# Side-chain swaps in a minibinder against an ankyrin repeat protein

Glutamate was the signature residue of this site, recurring along a mostly helical surface among aspartates and a few hydrophobic side chains. The target was an ankyrin repeat-containing protein from Actinomycetes, possibly a single domain of it, and the binder was a 94-residue minibinder.

Target sequence: MTEIELSALREQAANGDSTALDLLIELAGERGDMDELRRLADNGSSDAADQLIELATELGDMNELRRLADNGNITAAEQLMELTEE

Starting binder: SPLLEGLSEEERRIVEAFLRLLRLVEEEGADDVKLRLRLKNPEAQLRAKEVAAEILRRRGYEVVAFGRRIFAKSRRGEIAVLISKHGLIKVRRQ

This is the structural model for those sequences.
Amino acid sequence: MTEIELSALREQAANGDSTALDLLIELAGERGDMDELRRLADNGSSDAADQLIELATELGDMNELRRLADNGNITAAEQLMELTEE
Amino acid sequence: SPLLEGLSEEERRIVEAFLRLLRLVEEEGADDVKLRLRLKNPEAQLRAKEVAAEILRRRGYEVVAFGRRIFAKSRRGEIAVLISKHGLIKVRRQ
């Protein structure tokens, strides 16, 4: 997907297009784009936050999970606890 | 239920969690609900997703899978379902 197409998709998502947002989240997950998912989650997308947790889990990024948990994300807290159990 | 026959214990747990969340959205007015299960076998989500999609079809939804999500449309609107390999189950009204 070209940068022009990504830029258009981002603008559509910012304007409330839920299909555009769903596609953007799925593409970011496929590409392993943590920065994109974080940006979308920080802008209020619970779906992006969930995807970020999934990707952080796959990568073993405990710092990302901890950041989300510290900010009140219960799913991240639960995932972090599970990854640290024996 | 015939749809639950032959499922492993973990597959069944996922489907039952999905049904609980679906009820909250369909019957109790929730817009975005989720829960997380501890899973030993990440593959359990594959069969559970297939069963969840079939349950939605039998309830009259038009169902489309897109990435990790299932989208279901009806006259009353659209819902999105996430069933992840890490045990996250989410049902969200679009």

Every structure and binding outcome here came from computation, not experiment.

The starting binder presented strands and loops rich in arginine and lysine. Its R36 and R38 paired with target E82 and E85, its R69 with target E26, and its K90 with target D47 and D50. Each variant was made from the current lead, and all swaps were in the binder.

## 1. R68N

Loop residue R68 packed against target Q51, formed a salt bridge with E58 and made a backbone hydrogen bond to E26. The binder with R68N roughly matched the starting design in predicted binding, and the swap was not kept. N68 only grazed target E26 and E54, and binder K85 lost its hold on E58, suggesting that the E58 contacts were dispensable.

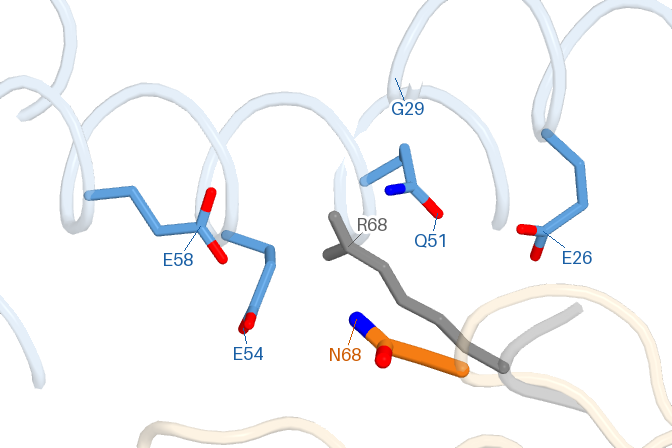
R68N, with the old side chain in gray, the new one in orange, and target E26, Q51, E54 and E58 in blue. Only one of the repeated predictions is pictured each time, with dashes for its possible hydrogen bonds; the text follows the consensus of the predictions, so the two can differ.

## 2. F71W and H86L

F71, on strand 3, rested against target D22, and loop residue H86 against target E54 and T57. In predicted binding, these swaps made the binder superior to the current lead, and both were carried forward.

W71 added a hydrogen bond to target D22 and contact with L23, while L86 lay against target I53 and E54. The indole offers a donor that phenylalanine lacks, and leucine suits a hydrophobic neighbor, so either swap could have helped.

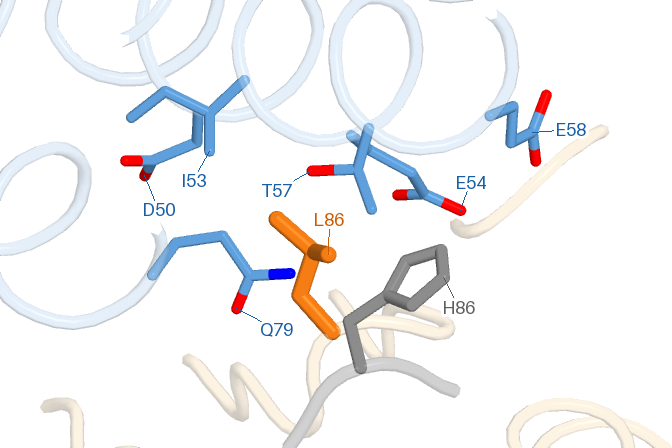
H86L beside target I53, E54 and T57.

## 3. R68N

In the new lead, R68 formed a salt bridge with target E54 and also contacted Q51 and E26. Edited by R68N, this binder was predicted to bind more strongly, and it became the current lead.

N68 kept the backbone hydrogen bond to target E26 and hydrogen-bonded to Q51 and E54. The short amide apparently fitted better here than in variant 1: a swap's value can depend on its surroundings.

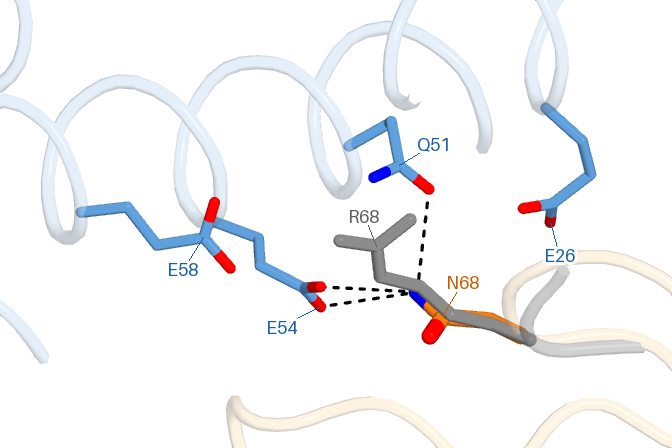
R68N among target E26, Q51, E54 and E58.

## 4. N68H and R69F

N68 hydrogen-bonded to target E26, Q51 and E54, while R69, on strand 3, paired with target D22, E26 and D47. These swaps were worth a look because they impaired predicted binding; neither was kept.

The binder adopted a different pose, with H68 against target L23, L27 and E30, and F69 against target T19 and L23. The original polar pair probably helped set its position.

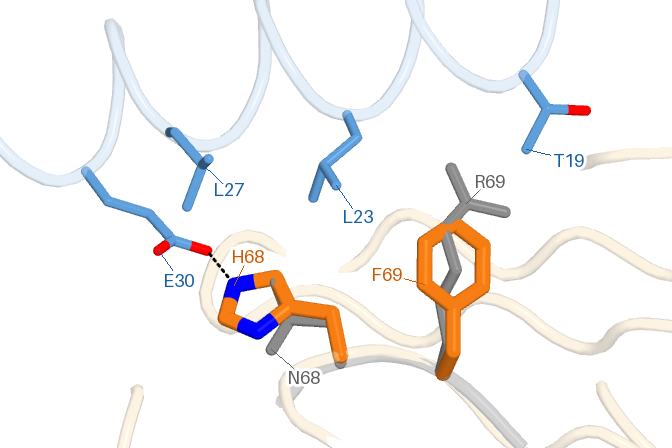
N68H and R69F near target T19, L23, L27 and E30, with the old binder overlaid on the new pose.

## 5. L86F

L86 nestled against target I53, E54 and Q79. Owing to L86F, the modelled complex weakened sharply, so leucine stayed. The ring lay against target E54, T57 and E58 instead, perhaps too bulky for the space between I53 and Q79.

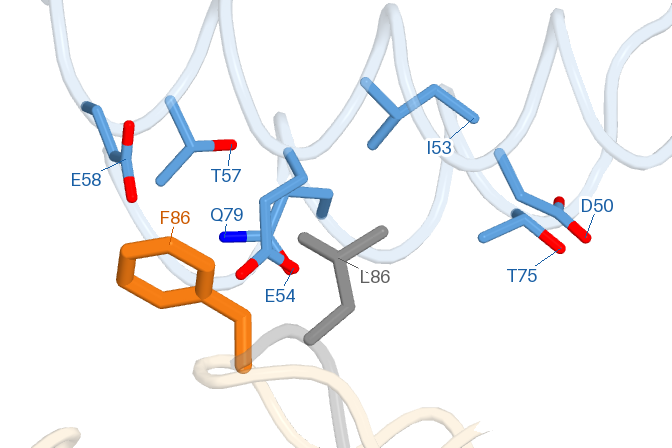
L86F with target I53, E54, T57, E58 and Q79.

## 6. F66V

F66, on strand 2, covered target L23, E26, L27 and E30. The binder with F66V was predicted to underperform the current lead and was dropped. Valine reached only target L23, so it probably gave up packing while offering nothing in exchange.

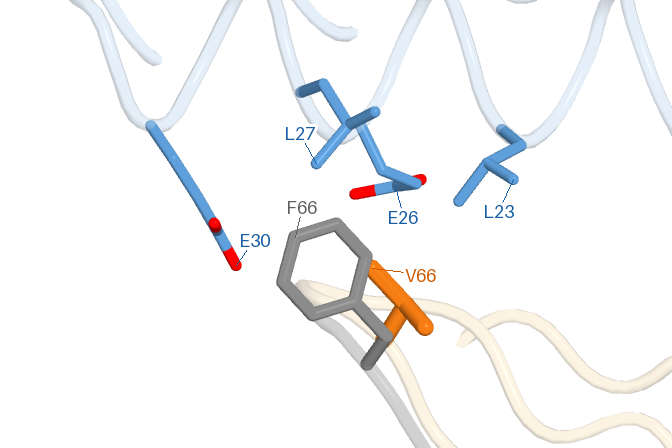
F66V facing target L23, E26, L27 and E30.

## 7. L35M

L35, on strand 1, had no lasting contact with the target. In computed binding, L35M left the binder about on par with the current lead, which was retained. Methionine did not engage the target either, which likely explained the indifference.

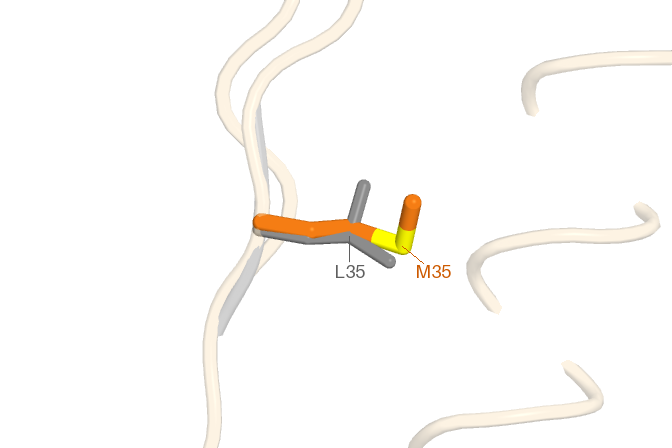
L35M, with no target residue close enough to draw.

## 8. R36P and F66R

R36, on strand 1, paired with target E78 and E82 and hydrogen-bonded to Q79; F66 covered the patch around target L23 and L27. With both swaps, the binder was expected to bind less strongly and was set aside.

R66 formed a salt bridge with target E30, but P36 made no stable contact, and binder R38 let go of target E82 and E85. Proline removes a charge and suits strands poorly, although this variant could not apportion the loss.

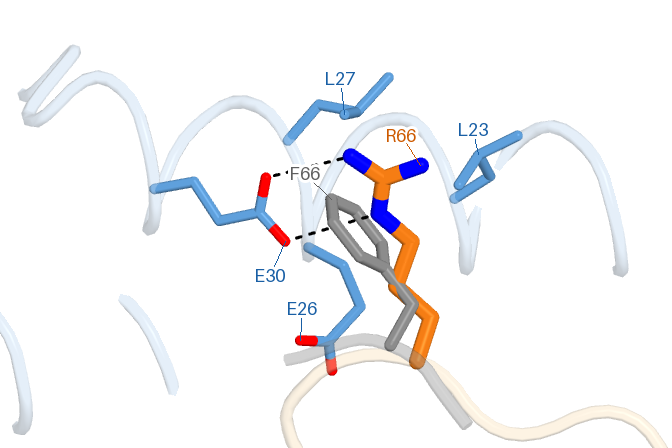
F66R beside target L23, E26, L27 and E30.

## 9. R69F, L82F and L86F

R69 bridged target D22, E26 and D47. L82, on strand 4, just brushed target E26, and L86 touched target I53, E54 and Q79. The combination was notable for greatly impairing predicted binding, and it was discarded.

F69 lay against target D22, I25 and E26 without salt bridges, F82 met target D50 and Q51, and F86 again shifted toward target T57 and E58. Given variant 5, L86F alone may have sufficed for the loss.

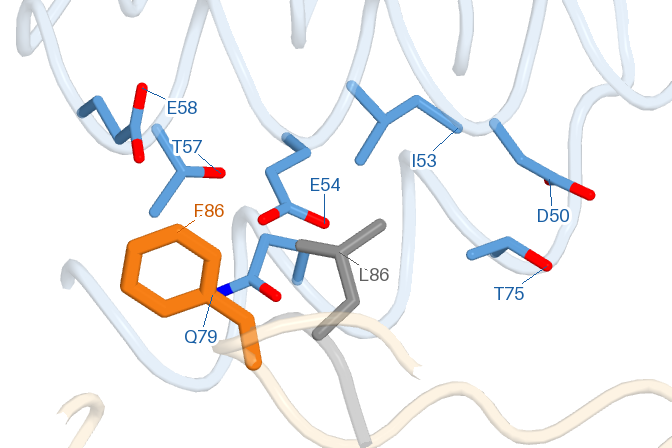
L86F among target I53, E54, T57, E58 and Q79.

## 10. R36Q, G67N and L88F

R36 held target E78, Q79 and E82, loop residue G67 grazed target E26, and L88, on strand 5, leaned on target D50. Owing to these swaps, the predicted complex weakened, and none was kept.

N67 hydrogen-bonded to target E26 and E30, and F88 stayed on target D50. However, Q36 scarcely reached target E78, and binder R38 lost its contacts. The lost charge pairs may have outweighed new ones from binder K34 and K40.

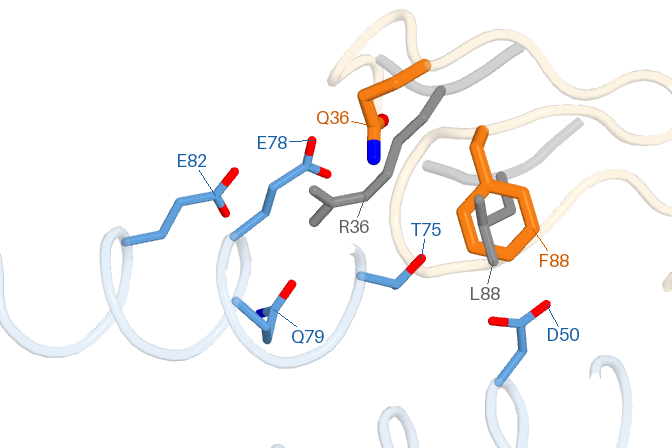
R36Q and L88F with target D50, E78, Q79 and E82.

## 11. F66L, R92E and Q94L

F66 covered the target's L23 and L27 patch, R92 on strand 5 paired with target D22, and terminal Q94 skimmed target S18 and T19. The binder with these swaps was predicted to underperform the current lead by a wide margin and was dropped.

No reliable pose emerged, so new contacts could not be read. Repulsion between binder E92 and the target's aspartates was a plausible cause, but that swap was not isolated.

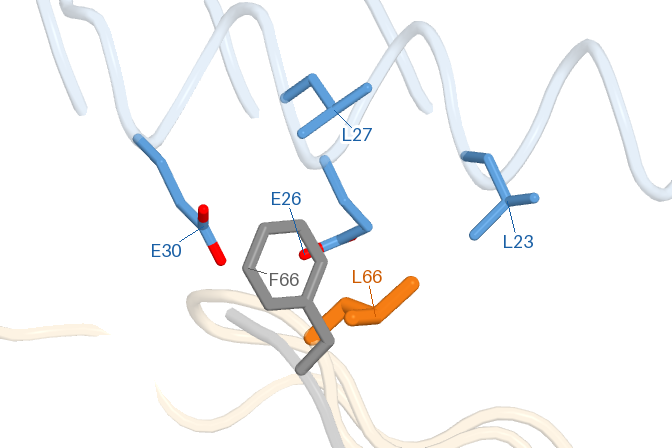
F66L with target L23, E26, L27 and E30.

## 12. R69H

R69 packed against target D22 and E26, forming salt bridges with both and with D47. For modelled binding, R69H put the binder roughly level with the current lead and was not adopted.

H69 preserved the packing and hydrogen-bonded to target E26, while binder Q94 gained a hydrogen bond to target T19. These polar contacts apparently made up for the salt bridges.

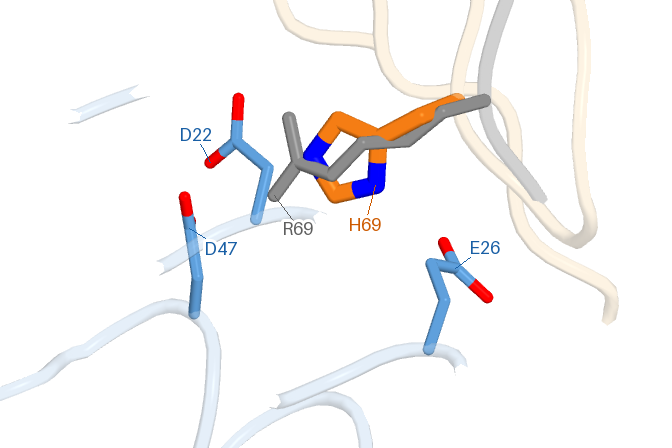
R69H near target D22, E26 and D47.

## 13. R36N and W71Y

R36 engaged target E78, Q79 and E82, and W71 rested on target D22. With both swaps, the binder was predicted to bind far less strongly, so the lead stood.

Y71 still touched target D22, but N36 offered only a hydrogen bond to target E78, and binder R69 lost its salt bridges to target D22 and D47. Poorer charge pairing in both regions probably contributed.

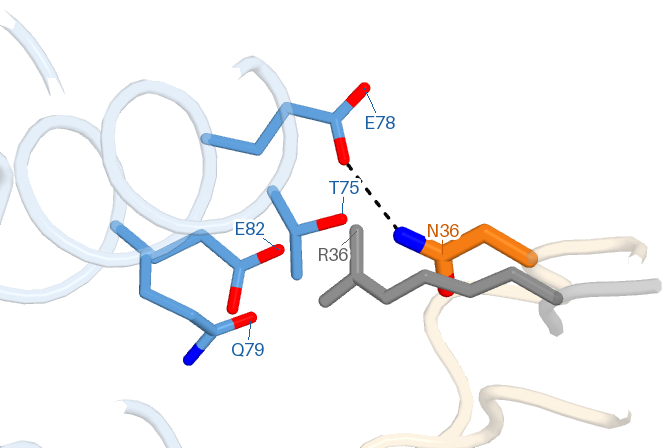
R36N facing target T75, E78, Q79 and E82.

## 14. R36Y

This variant changed only R36, the partner of target E78, Q79 and E82. R36Y deserved attention because it severely impaired computed binding; it was not kept.

Tyrosine retained the hydrogen bond to target Q79 without the salt bridges, and binder R38 moved its pairing from target E85 to E82. This suggested that position 36 needed positive charge as well as hydrogen bonding.

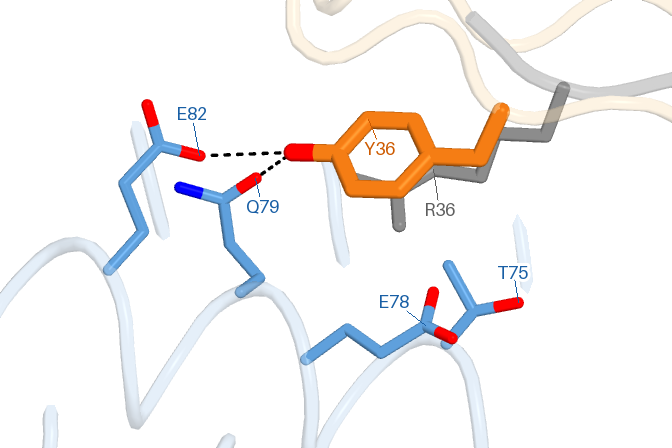
R36Y beside target T75, E78, Q79 and E82.

## 15. K85Q

Loop residue K85 lay against target E54 and made a backbone hydrogen bond to it. Owing to K85Q, the modelled complex weakened, and lysine stayed. Glutamine kept the packing but lost the hydrogen bond. Removing a positive charge near the target's glutamates may also have reduced attraction.

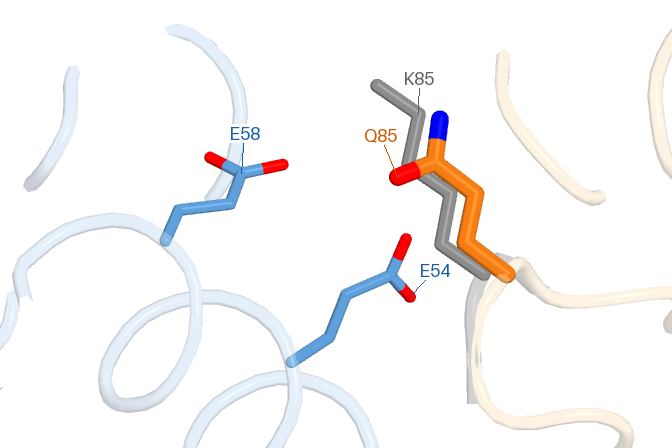
K85Q near target E54 and E58.

## 16. L37I and L86F

Loop residue L37 had no persistent target contact, whereas L86 touched target I53, E54 and Q79. The binder with both swaps underperformed the current lead in the prediction and was set aside.

I37 remained off the interface, and F86 lay on target E54 and T57, again missing I53 and Q79, the likely cost. The contacts did not explain why the loss was milder than in variant 5.

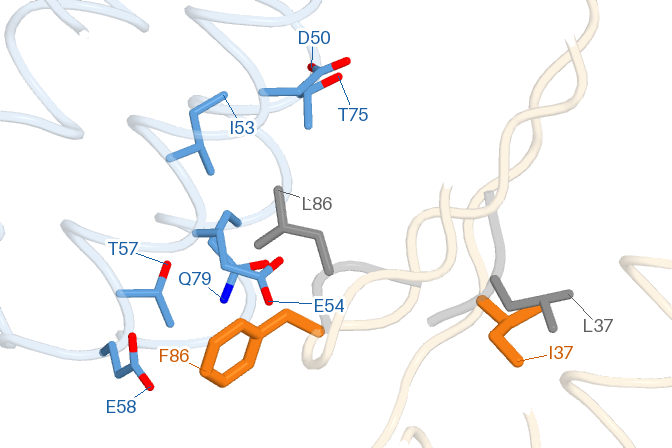
L86F and L37I, with target I53, E54, T57 and Q79.

## 17. R36K

R36 formed salt bridges with target E78 and E82 and a hydrogen bond with Q79. In predicted binding, R36K left the binder about on par with the current lead, so arginine remained.

K36 kept the links to target E82 and Q79 and packed against T75. Every variant with a neutral residue here had fared worse, which supported positive charge as the useful property.

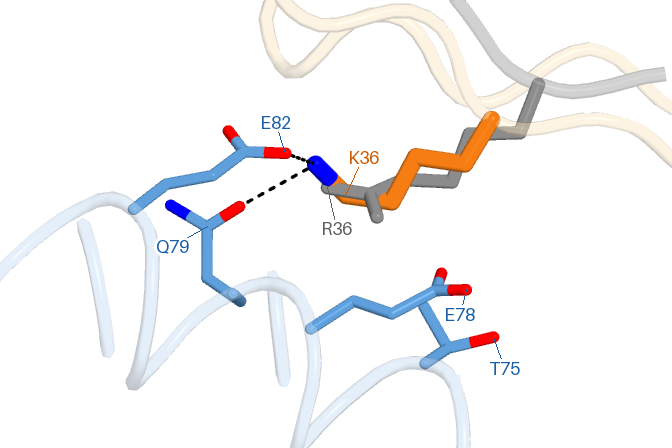
R36K among target T75, E78, Q79 and E82.

## 18. E10D, A30E and F66R

Binder E10, in helix 1, and A30, in a loop, made no sustained target contact. F66 covered target L23, E26, L27 and E30. Edited by all three swaps, the binder was predicted to bind more strongly, and it became the current lead.

R66 traded the ring's packing for a salt bridge with target E30, while the binder's own D10 and E30 stayed off the interface. That bridge was the most visible explanation, and it cast suspicion on R36P in variant 8. Indirect effects of the other two swaps could not be excluded.

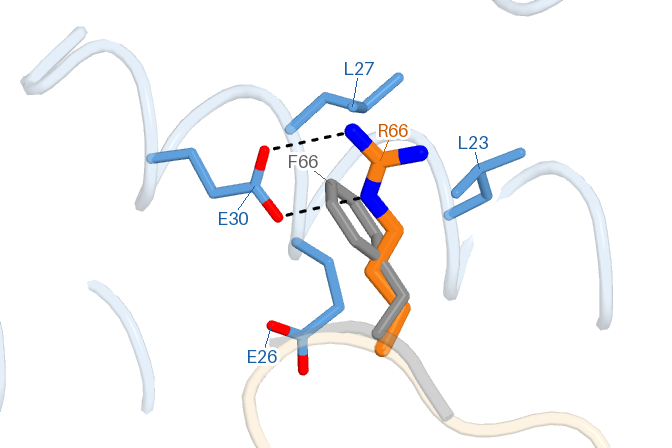
F66R facing target L23, E26, L27 and E30.

## 19. R66S, R69T and K90R

R66 paired with target E30, R69 with target D22, E26 and D47, and K90, on strand 5, with target D47 and D50. These swaps were of interest because they greatly impaired predicted binding; none was retained.

The binder could not be placed with confidence. Replacing two arginines with short, neutral side chains may have removed too much attraction, but no contacts were available to check this.

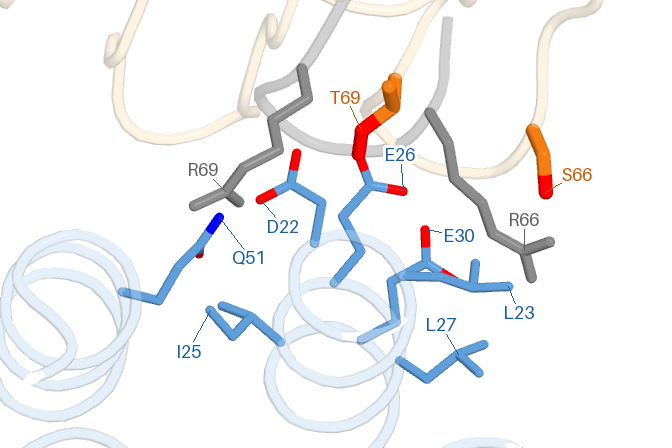
R69T and R66S with target D22, L23, E26 and E30.

## What the predictions favored

The best design was variant 18, carrying E10D, A30E, F66R, R68N, F71W and H86L. Its predicted binding was far better than the starting design's, and its interface was modelled with confidence.

Final binder: SPLLEGLSEDERRIVEAFLRLLRLVEEEGEDDVKLRLRLKNPEAQLRAKEVAAEILRRRGYEVVARGNRIWAKSRRGEIAVLISKLGLIKVRRQ

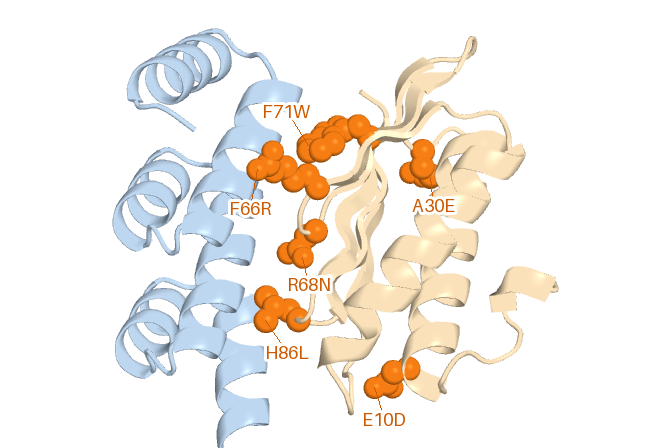
The final complex, with the target in pale blue, the binder in pale orange and the side chains changed from the start as orange spheres.

The predictions favored positive side chains spread across the target's acidic face. Binder position 36 did best with arginine or lysine near target E82, supported by binder R38 at target E85. Binder R69, K90 and R92 together engaged target D22, E26, D47 and D50, and histidine was tolerated at 69.

Between these charges, fit appeared to matter. The favored binder had leucine at 86 against target I53 and Q79, a compact asparagine at 68 and lysine at 85 beside target E54, and leucine at 88 on target D50. Tryptophan at 71 hydrogen-bonded to target D22 and arginine at 66 reached target E30, though neither swap was tested alone.

The predictions disfavored neutral residues at binder position 36, phenylalanine at 86, valine at 66 and glutamine at 85. They also disfavored the combinations containing phenylalanine or threonine at 69, or glutamate at 92.